The surface this nanobody covers is made of a β-strand, the loops at either end of it, and neighbouring helices that offer several hydrophobic side chains. It belongs to a bacterial protein containing a xylose isomerase-like TIM barrel domain.

Target sequence: MGIKCDPANLHHAGWDYIEFLWRHGGRITHMHIKEHLYHAGALIAQPAAGMGSIHWGQVFCFLHEHCYQGYLVIEPHGERWTRDDLRYRGVTLSTRYIEQFLT

Starting nanobody: QVQLVESGGGSVQAGGSLRLSCAASGSPLFFYDFAWFRQAPGKGREGVAVIGRGKKYADAVKGRFTISQDNAKNTLYLQMNSLKPEDTAMYYCAARARIVVDGPDLESYNYKYWGQGTQVTVSS

This is the structural model for those sequences.
């Protein structure tokens, strides 16, 4: 049984996703790339990865340390970024942003 | 950037064996799926085998070819047994980042990084 890690969902639920990755990153088998943007404590957008509040550099620190070999699944979400041109642009932007950490 | 260099191609009689190697470098390889593709003259490039979280083979080579990986040497292998003239092709090593939305594992459009190829010729 694998462990799924969705940093945005963990953070939104009030969990410390960085501590989770630090302590348990070696057991993760499924990574979801979903982005949340907060302003004044409110979730105001779910844009492409890198455009929000999730610290992806810190996430990838631990994915490198644990030699994470699973898939990085891009999950478009929210009202705006799941529709029309923004869906396609969002997937492209997320892919390009995340690729910087795979070098 | 993932850099891929194939070796081990050559000529062999039908029924023989060859082992292809692919030296990979440039990026942390555990973030990537690796695959072998081949292209015969006048035909399209077709997937042969992929290694990622698991292994997958084209029907035409199942039971005869084995894909493997030596992480200590950053090297991908294709062991090719019971070779047939139909296996004659240029063989390519390819890689893709494990970033997915949708898509099949053995389709060439899913692979961003490619080696230059190594020729395998199987004579009857």
């Amino acid at each position: 049984m694998g462990i799924k890690c969705d940093p945005a969902n963990l953070h939104h639920a009030g969990w410390d996703y960085i501590e989770f990755l630090w302590r348990h990153g070696g057991r993760i088998t499924h990574m979801h790339i979903k982005e949340h943007l907060y302003h004044a404590g409110a979730l105001i957008a779910q844009p492409a990865a890198g455009m929000g509040s999730i610290h992806w550099g810190q996430v990838f620190c631990f994915l490198h340390e644990h030699c994470y070999q699973g898939y990085l699944v891009i999950e478009p979400h929210g009202e705006r970024w799941t529709r029309d041109d923004l869906r396609y642009r969002g997937v492209t932007l997320s892919t390009r942003y995340i690729e910087q950490f795979l070098t | 950037q993932v850099q891929l260099v194939e070796s081990g191609g050559g000529s062999v009689q039908a029924g023989g064996s060859l082992r292809l190697s692919c030296a990979a470098s440039g990026s942390p390889l555990f973030f990537y799926d690796f695959a072998w593709f081949r292209q015969a003259p006048g035909k399209g490039r077709e997937g042969v085998a992929v290694i990622g979280r698991g292994k997958k083979y084209a029907d035409a080579v199942k039971g005869r070819f084995t894909i493997s990986q030596d992480n200590a040497k950053n090297t991908l292998y294709l062991q090719m047994n019971s070779l047939k003239p139909e296996d004659t092709a240029m063989y390519y090593c390819a890689a893709r980042a494990r970033i997915v939305v949708d898509g099949p594992d053995l389709e060439s459009y899913n692979y961003k990084y490619w080696g230059q190829g190594t020729q395998v010729t199987v004579s009857s």

Residues are numbered sequentially along each chain, with no antibody numbering scheme. At the start, the binder's CDR3 pairs with the target's strand at L72 to I74, its CDR1 reaches from target F60 to T103, and its CDR2 touches target Y71. Every structure and every change in binding described here comes from computation, and none from measurement.

Each round mutates the baseline, the best design so far, and is compared with it. All mutations are in the binder.

## Round 1: S108

What does S108->P do in CDR3?

Prediction: Computed binding goes down. Binder S108 has no consistent contact with the target, yet the proline variant cannot be placed with confidence, so contacts do not explain the result. Proline restricts the backbone and may disturb the shape of the loop.

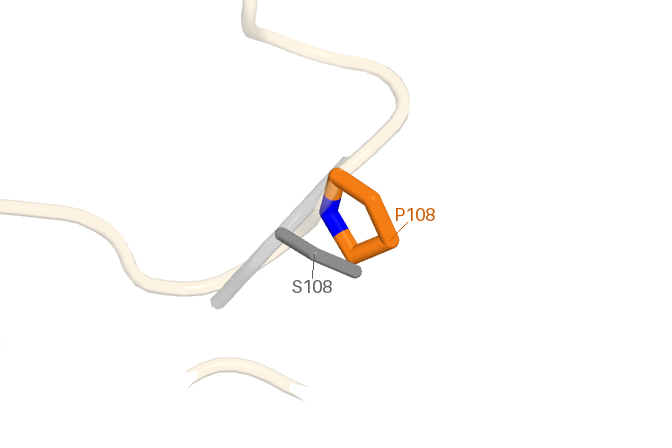
S108->P, with no target residue near enough to draw; in the close-ups the old side chain is gray, the new one orange and target residues blue. Here and below, any dashes link polar atoms that lie close in one sampled model; some don't hold up in repeat predictions, and the text doesn't count them.

## Round 2: R98 and I99

How do two conservative CDR3 mutations, R98->K and I99->L, fare together?

Prediction: The pair is predicted to be harmful. Binder R98 hydrogen-bonds to the backbone of target Q69, lies against Q69 and Y71, and pairs its own backbone with L72. Binder I99 nestles among target L72, I74, T95, I98, E99 and L102. Lysine keeps the charge and leucine the size, but no reliable complex emerges, and the effects of the two cannot be separated.

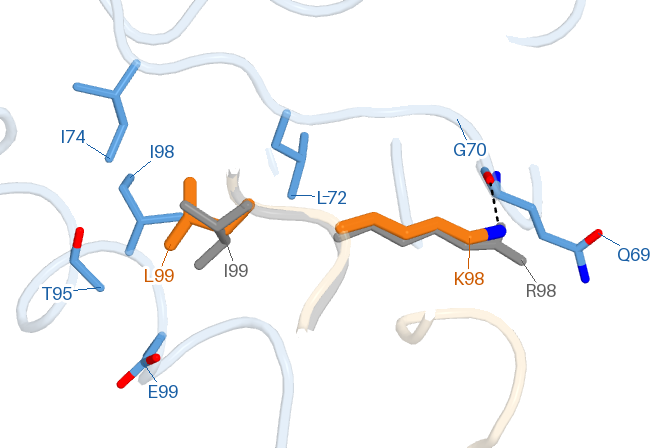
R98->K and I99->L, with target Q69, L72, I74 and I98 among the residues drawn.

## Round 3: S27 and I99

What follows from S27->N in CDR1 together with I99->F in CDR3?

Prediction: This variant ranks lower. Binder S27 rests against target T103, while I99 occupies the largely hydrophobic groove between strand and helix. The variant's position on the target is uncertain. A rigid ring might crowd that groove, though the asparagine could also be responsible.

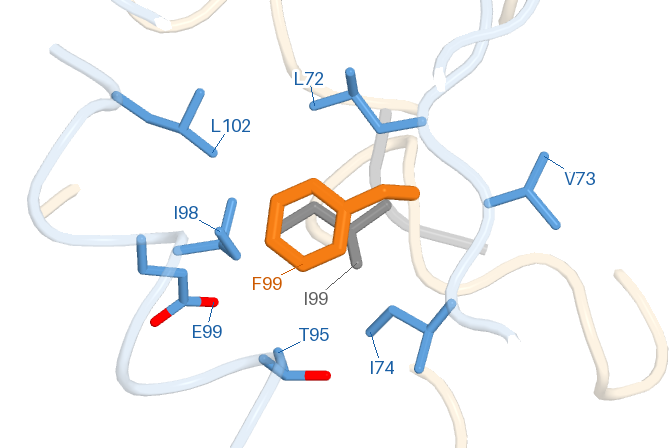
I99->F beside target L72, I74, T95, I98 and L102.

## Round 4: Y32

Does it matter which aromatic residue sits here in CDR1, as in Y32->W?

Prediction: Predicted binding is reduced. Binder Y32 hydrogen-bonds to the backbone of target L102. Tryptophan is bulkier and carries its hydrogen-bond donor elsewhere, which may be why the model finds no convincing arrangement for it.

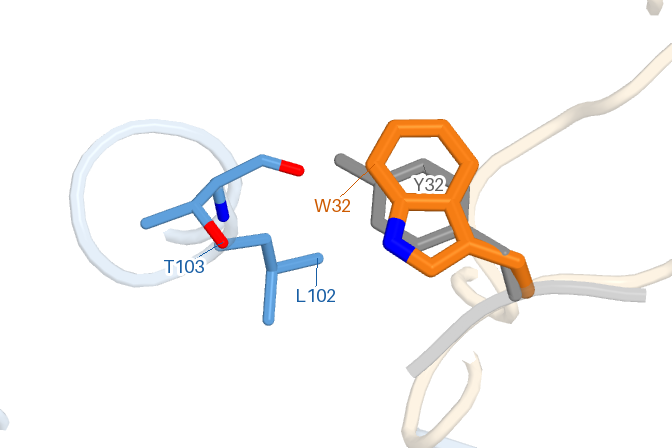
Y32->W near target L102 and T103.

## Round 5: R98

What happens when R98->I makes this CDR3 position hydrophobic?

Prediction: The mutation is predicted to be deleterious, and the baseline remains the starting design. Isoleucine has neither arginine's reach nor a side-chain donor for the backbone of target Q69. The complex is too uncertain to show new contacts, but losing that polar link is a plausible cause.

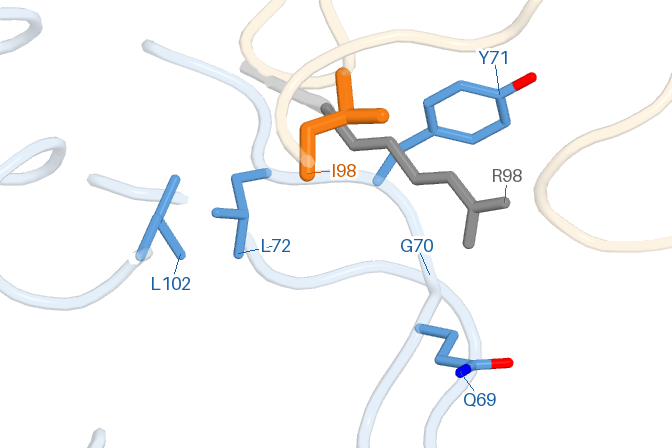
R98->I alongside target Q69, G70, Y71 and L72.

## Round 6: F31

What is the effect of a smaller side chain in CDR1, F31->V?

Prediction: Computed binding falls. Binder F31 sets its ring against target F60, L63, H64 and L102, a mostly nonpolar patch on the helices. Valine is probably too short to span it, and the variant has no dependable binding geometry.

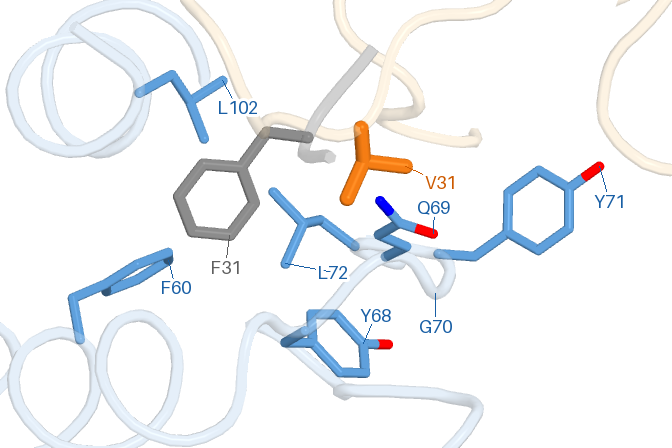
F31->V with target F60, Y68, L72 and L102 among its surroundings.

## Round 7: F31

And what about a larger side chain at the same place, F31->W?

Prediction: It too ranks below the baseline. Tryptophan offers more surface to target F60 and L102, but its placement stays unresolved. Taken with valine, this suggests that the patch selects for shape as well as hydrophobicity.

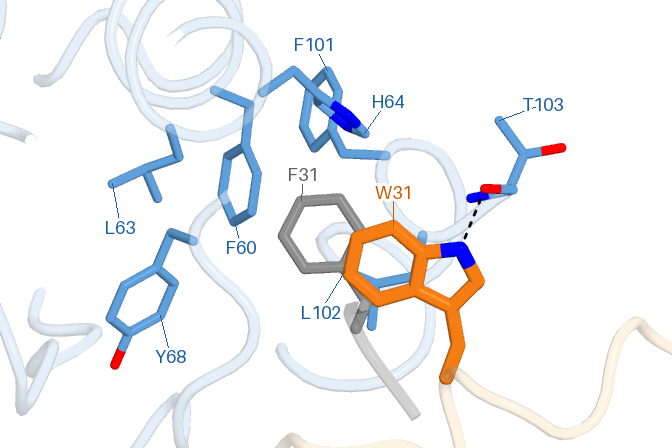
F31->W near target F60, L63, H64 and L102.

## Round 8: R98

How does an aromatic residue in CDR3, R98->W, compare with arginine?

Prediction: Tryptophan is predicted to be harmful. In principle it could stack on target Y71, but no trustworthy complex shows it doing so. Its rigid ring may be unable to combine that contact with the hydrogen bond that flexible arginine makes to Q69.

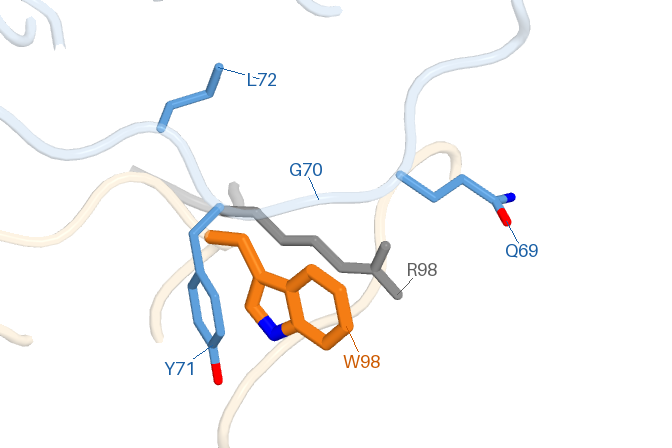
R98->W next to target Q69, G70, Y71 and L72.

## Round 9: D33

What does D33->Q change in CDR1?

Prediction: Predicted binding is reduced. Binder D33 both touches target Y71 and hydrogen-bonds to it. Glutamine can form hydrogen bonds too, but it is longer and uncharged, and the variant is not confidently docked. A short carboxylate may be the better match for the tyrosine hydroxyl.

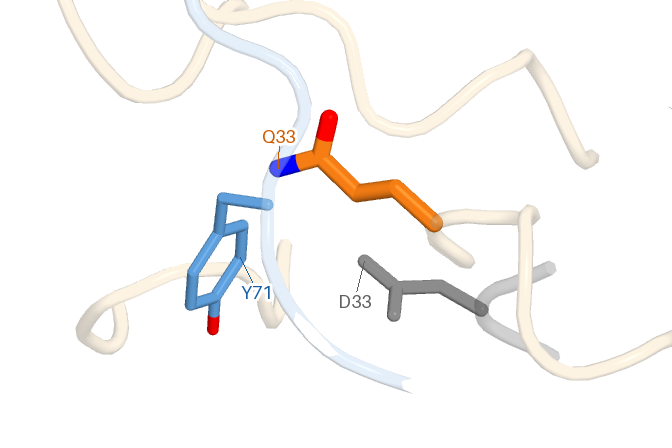
D33->Q and target Y71.

## Round 10: R53 and R98

What comes of combining R53->K in CDR2 with R98->V in CDR3?

Prediction: The combination ranks lower. Both binder arginines lie against target Y71, and the model cannot settle on a complex once they are replaced. Valine, like isoleucine, has no side-chain donor for target Q69. That could be enough to explain the result, leaving the lysine's effect unknown.

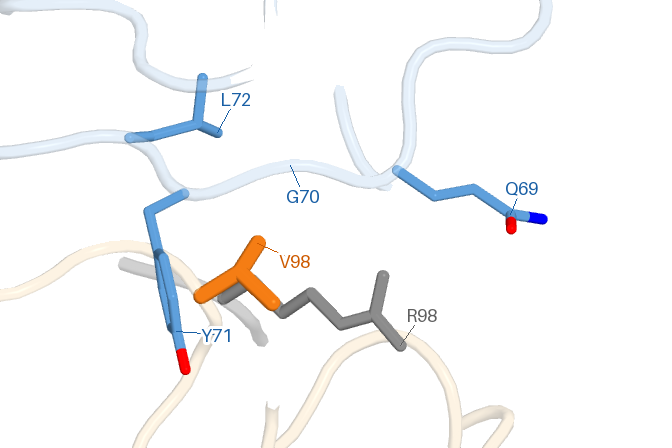
R98->V beside target Q69, G70, Y71 and L72.

## Round 11: I99 and V100

How does CDR3 respond to I99->L with V100->M?

Prediction: Computed binding goes down. Binder V100 pairs its backbone with target L72 and I74, while its side chain meets Y71 and V73. Binder I99 faces the groove on the other side of the strand. Both mutations remove β-branching, which generally favors strand formation, but without a credible structure neither can be singled out.

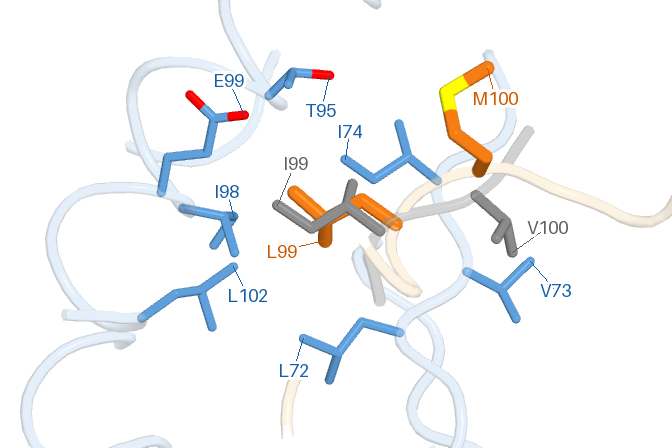
I99->L and V100->M along target L72, V73 and I74, with I98 and L102 also drawn.

## Round 12: R53 and A97

What if R53->K in CDR2 is paired with A97->V in CDR3?

Prediction: Together they are predicted to be deleterious. Binder R53 leans on target Y71, and A97 only grazes target L102. How the variant would sit is unclear. Valine may need more room than is available, but the lysine again has no test of its own.

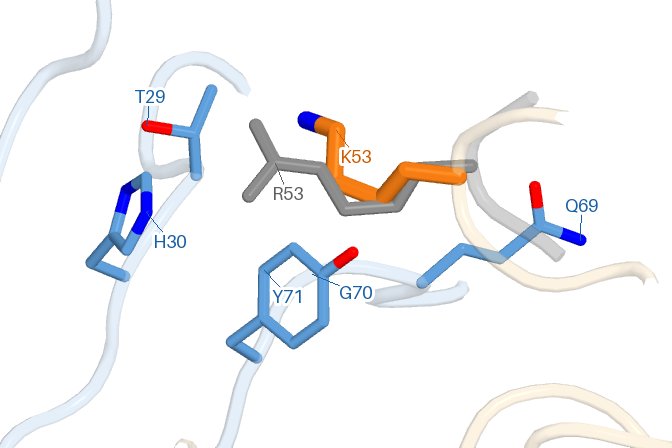
R53->K near target T29, H30, G70 and Y71.

## Round 13: F31 and R53

Where do F31->Y in CDR1 and R53->N in CDR2 leave the design?

Prediction: It ranks lower than the baseline, which is still the starting design. Tyrosine adds a hydroxyl to the ring facing target F60, L63 and L102, and asparagine puts a short polar group beside Y71. Either could be costly if buried without a partner, though the modelled complex is too doubtful to tell.

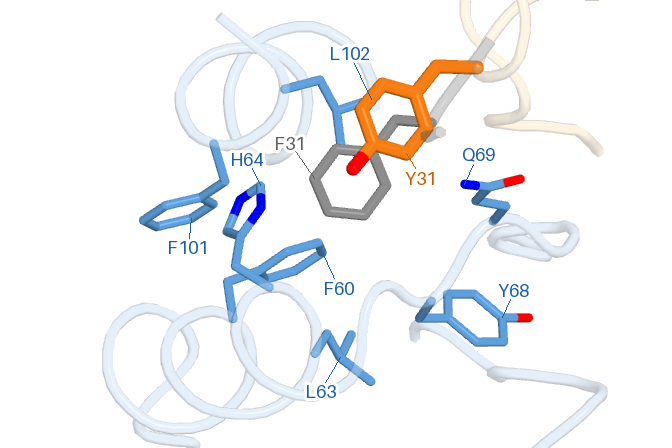
F31->Y among target F60, L63, H64 and L102.

## Round 14: F30

What happens when F30->A removes a ring from CDR1?

Prediction: Predicted binding is reduced. Binder F30 covers C67 and Q69 in the target loop leading into the strand. Alanine yields no well-defined complex, and its methyl group is probably too small to cover the same surface.

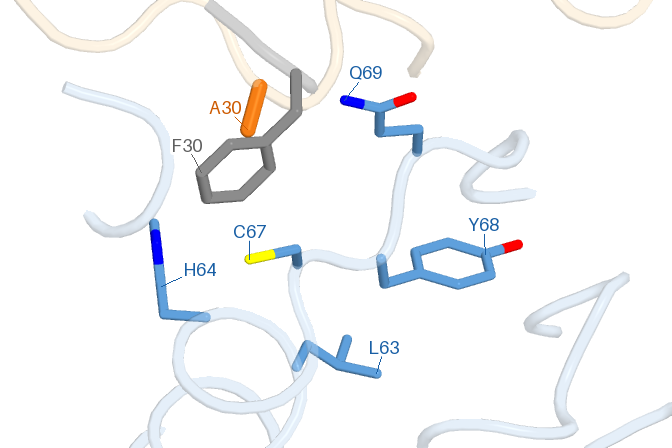
F30->A by target H64, C67, Y68 and Q69.

## Round 15: P28

What does P28->Y do to CDR1?

Prediction: The mutation is predicted to be harmful. Binder P28 sits against target T103, at the end of the chain shown. Tyrosine adds bulk and releases proline's hold on the backbone, and either change might explain why the binder's placement becomes uncertain.

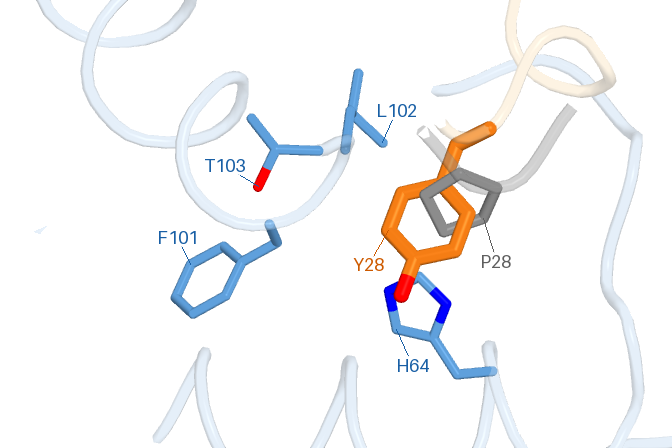
P28->Y near target H64, F101, L102 and T103.

## Round 16: R53

How does R53->V in CDR2 fare on its own?

Prediction: Computed binding goes up, and this variant becomes the baseline. Binder R53 simply lies against target Y71. Valine keeps that contact, also meets G70, and comes with a backbone hydrogen bond to Y71. A compact nonpolar side chain may let CDR2 settle closer to the tyrosine. Lysine and asparagine appear here only alongside other mutations, so they say little about this position.

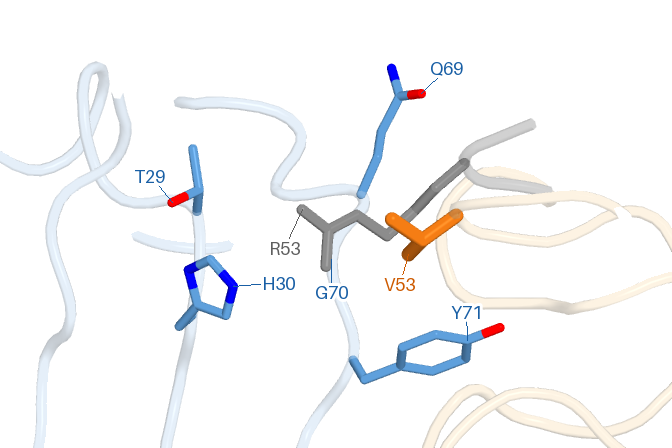
R53->V with target T29, H30, G70 and Y71.

## Round 17: A97

With V53 in place, what is the effect of A97->I in CDR3?

Prediction: Predicted binding is sharply reduced, so the baseline keeps its alanine. Binder A97 just brushes target E99 and L102, and the isoleucine variant gives no reliable complex. Such light contacts do not explain so large a drop. A bulky branched side chain may crowd the base of CDR3, which would also fit the valine variant in round 12.

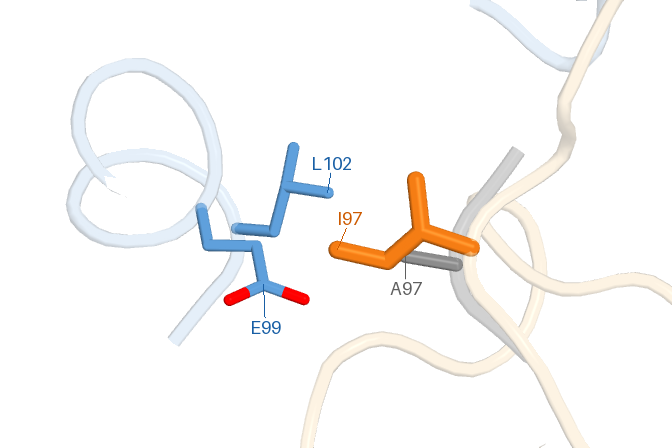
A97->I laid onto the earlier design's pose, with target E99 and L102.

## Round 18: I99 and P104

What do I99->L and P104->I do together in CDR3?

Prediction: Predicted binding is greatly improved, and both mutations are carried forward. Binder L99 keeps isoleucine's contacts with target L72, I74, T95, I98 and L102, but not with E99. Binder P104 touches target Y71, whereas I104 has no lasting target contact.

Elsewhere, binder D102 gains a contact with target V73 and a backbone hydrogen bond with I74, extending the strand pairing. Binder F31 picks up target F60, as in the starting design, and V53 loses G70. Removing proline may free the loop to follow the strand further, but neither mutation is tested alone. Leucine also appears in the lower-ranking variants of rounds 2 and 11, so its value may depend on the mutations that accompany it.

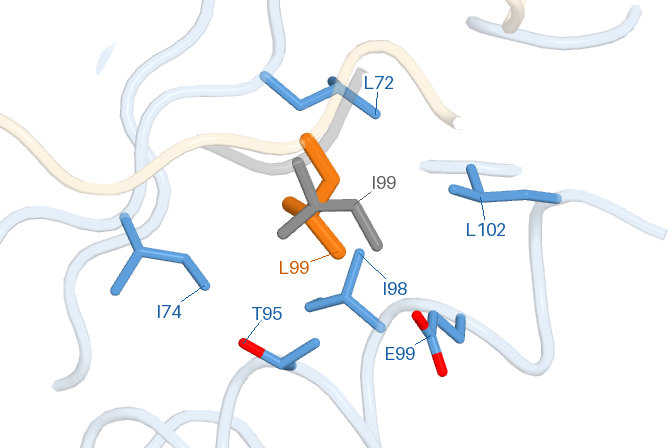
I99->L among target L72, I74, T95, I98, E99 and L102.

## What the target wants

The best design overall carries R53->V, I99->L and P104->I. It ranks far above the start, and its interface is predicted with moderate confidence.

Final nanobody: QVQLVESGGGSVQAGGSLRLSCAASGSPLFFYDFAWFRQAPGKGREGVAVIGVGKKYADAVKGRFTISQDNAKNTLYLQMNSLKPEDTAMYYCAARARLVVDGIDLESYNYKYWGQGTQVTVSS

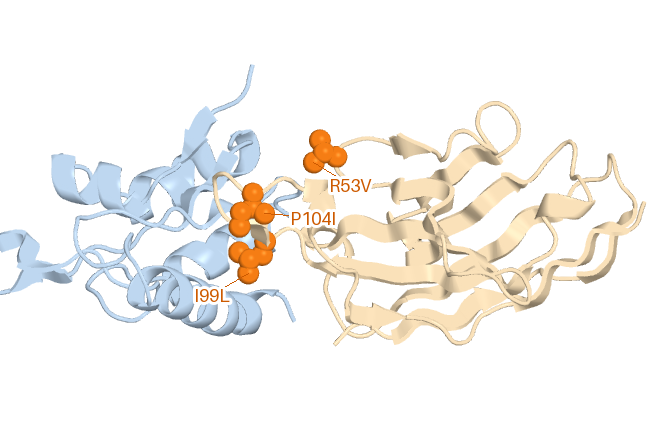
The final complex, with the target pale blue, the binder pale orange and the side chains that differ from the start as orange spheres.

The predictions favor a CDR3 that runs along the target's strand, pairing the backbones of binder R98, V100 and D102 with target L72 and I74. Arginine is preferred at binder position 98, where it also bonds to the backbone of target Q69. A medium aliphatic side chain at binder position 99 suits the groove lined by target L72, I74, T95, I98 and L102. Binder D102 lies close to the like charge of target E75, and no round tests a replacement.

Around target Y71, the predictions favor aspartate at binder position 33 and compact valine at 53, with binder V100 and L106 adding nonpolar contact. In CDR1 they favor phenylalanine at 30 over the target's loop and at 31 against the helices.

They argue against a bulky residue at binder position 97, hydrophobic replacements for R98, shrinking F30, resizing F31, and the mutations P28->Y, Y32->W, D33->Q and S108->P. None of those variants has a confidently modelled structure, so the reasons remain inferences, and whether any of these designs really binds is unknown.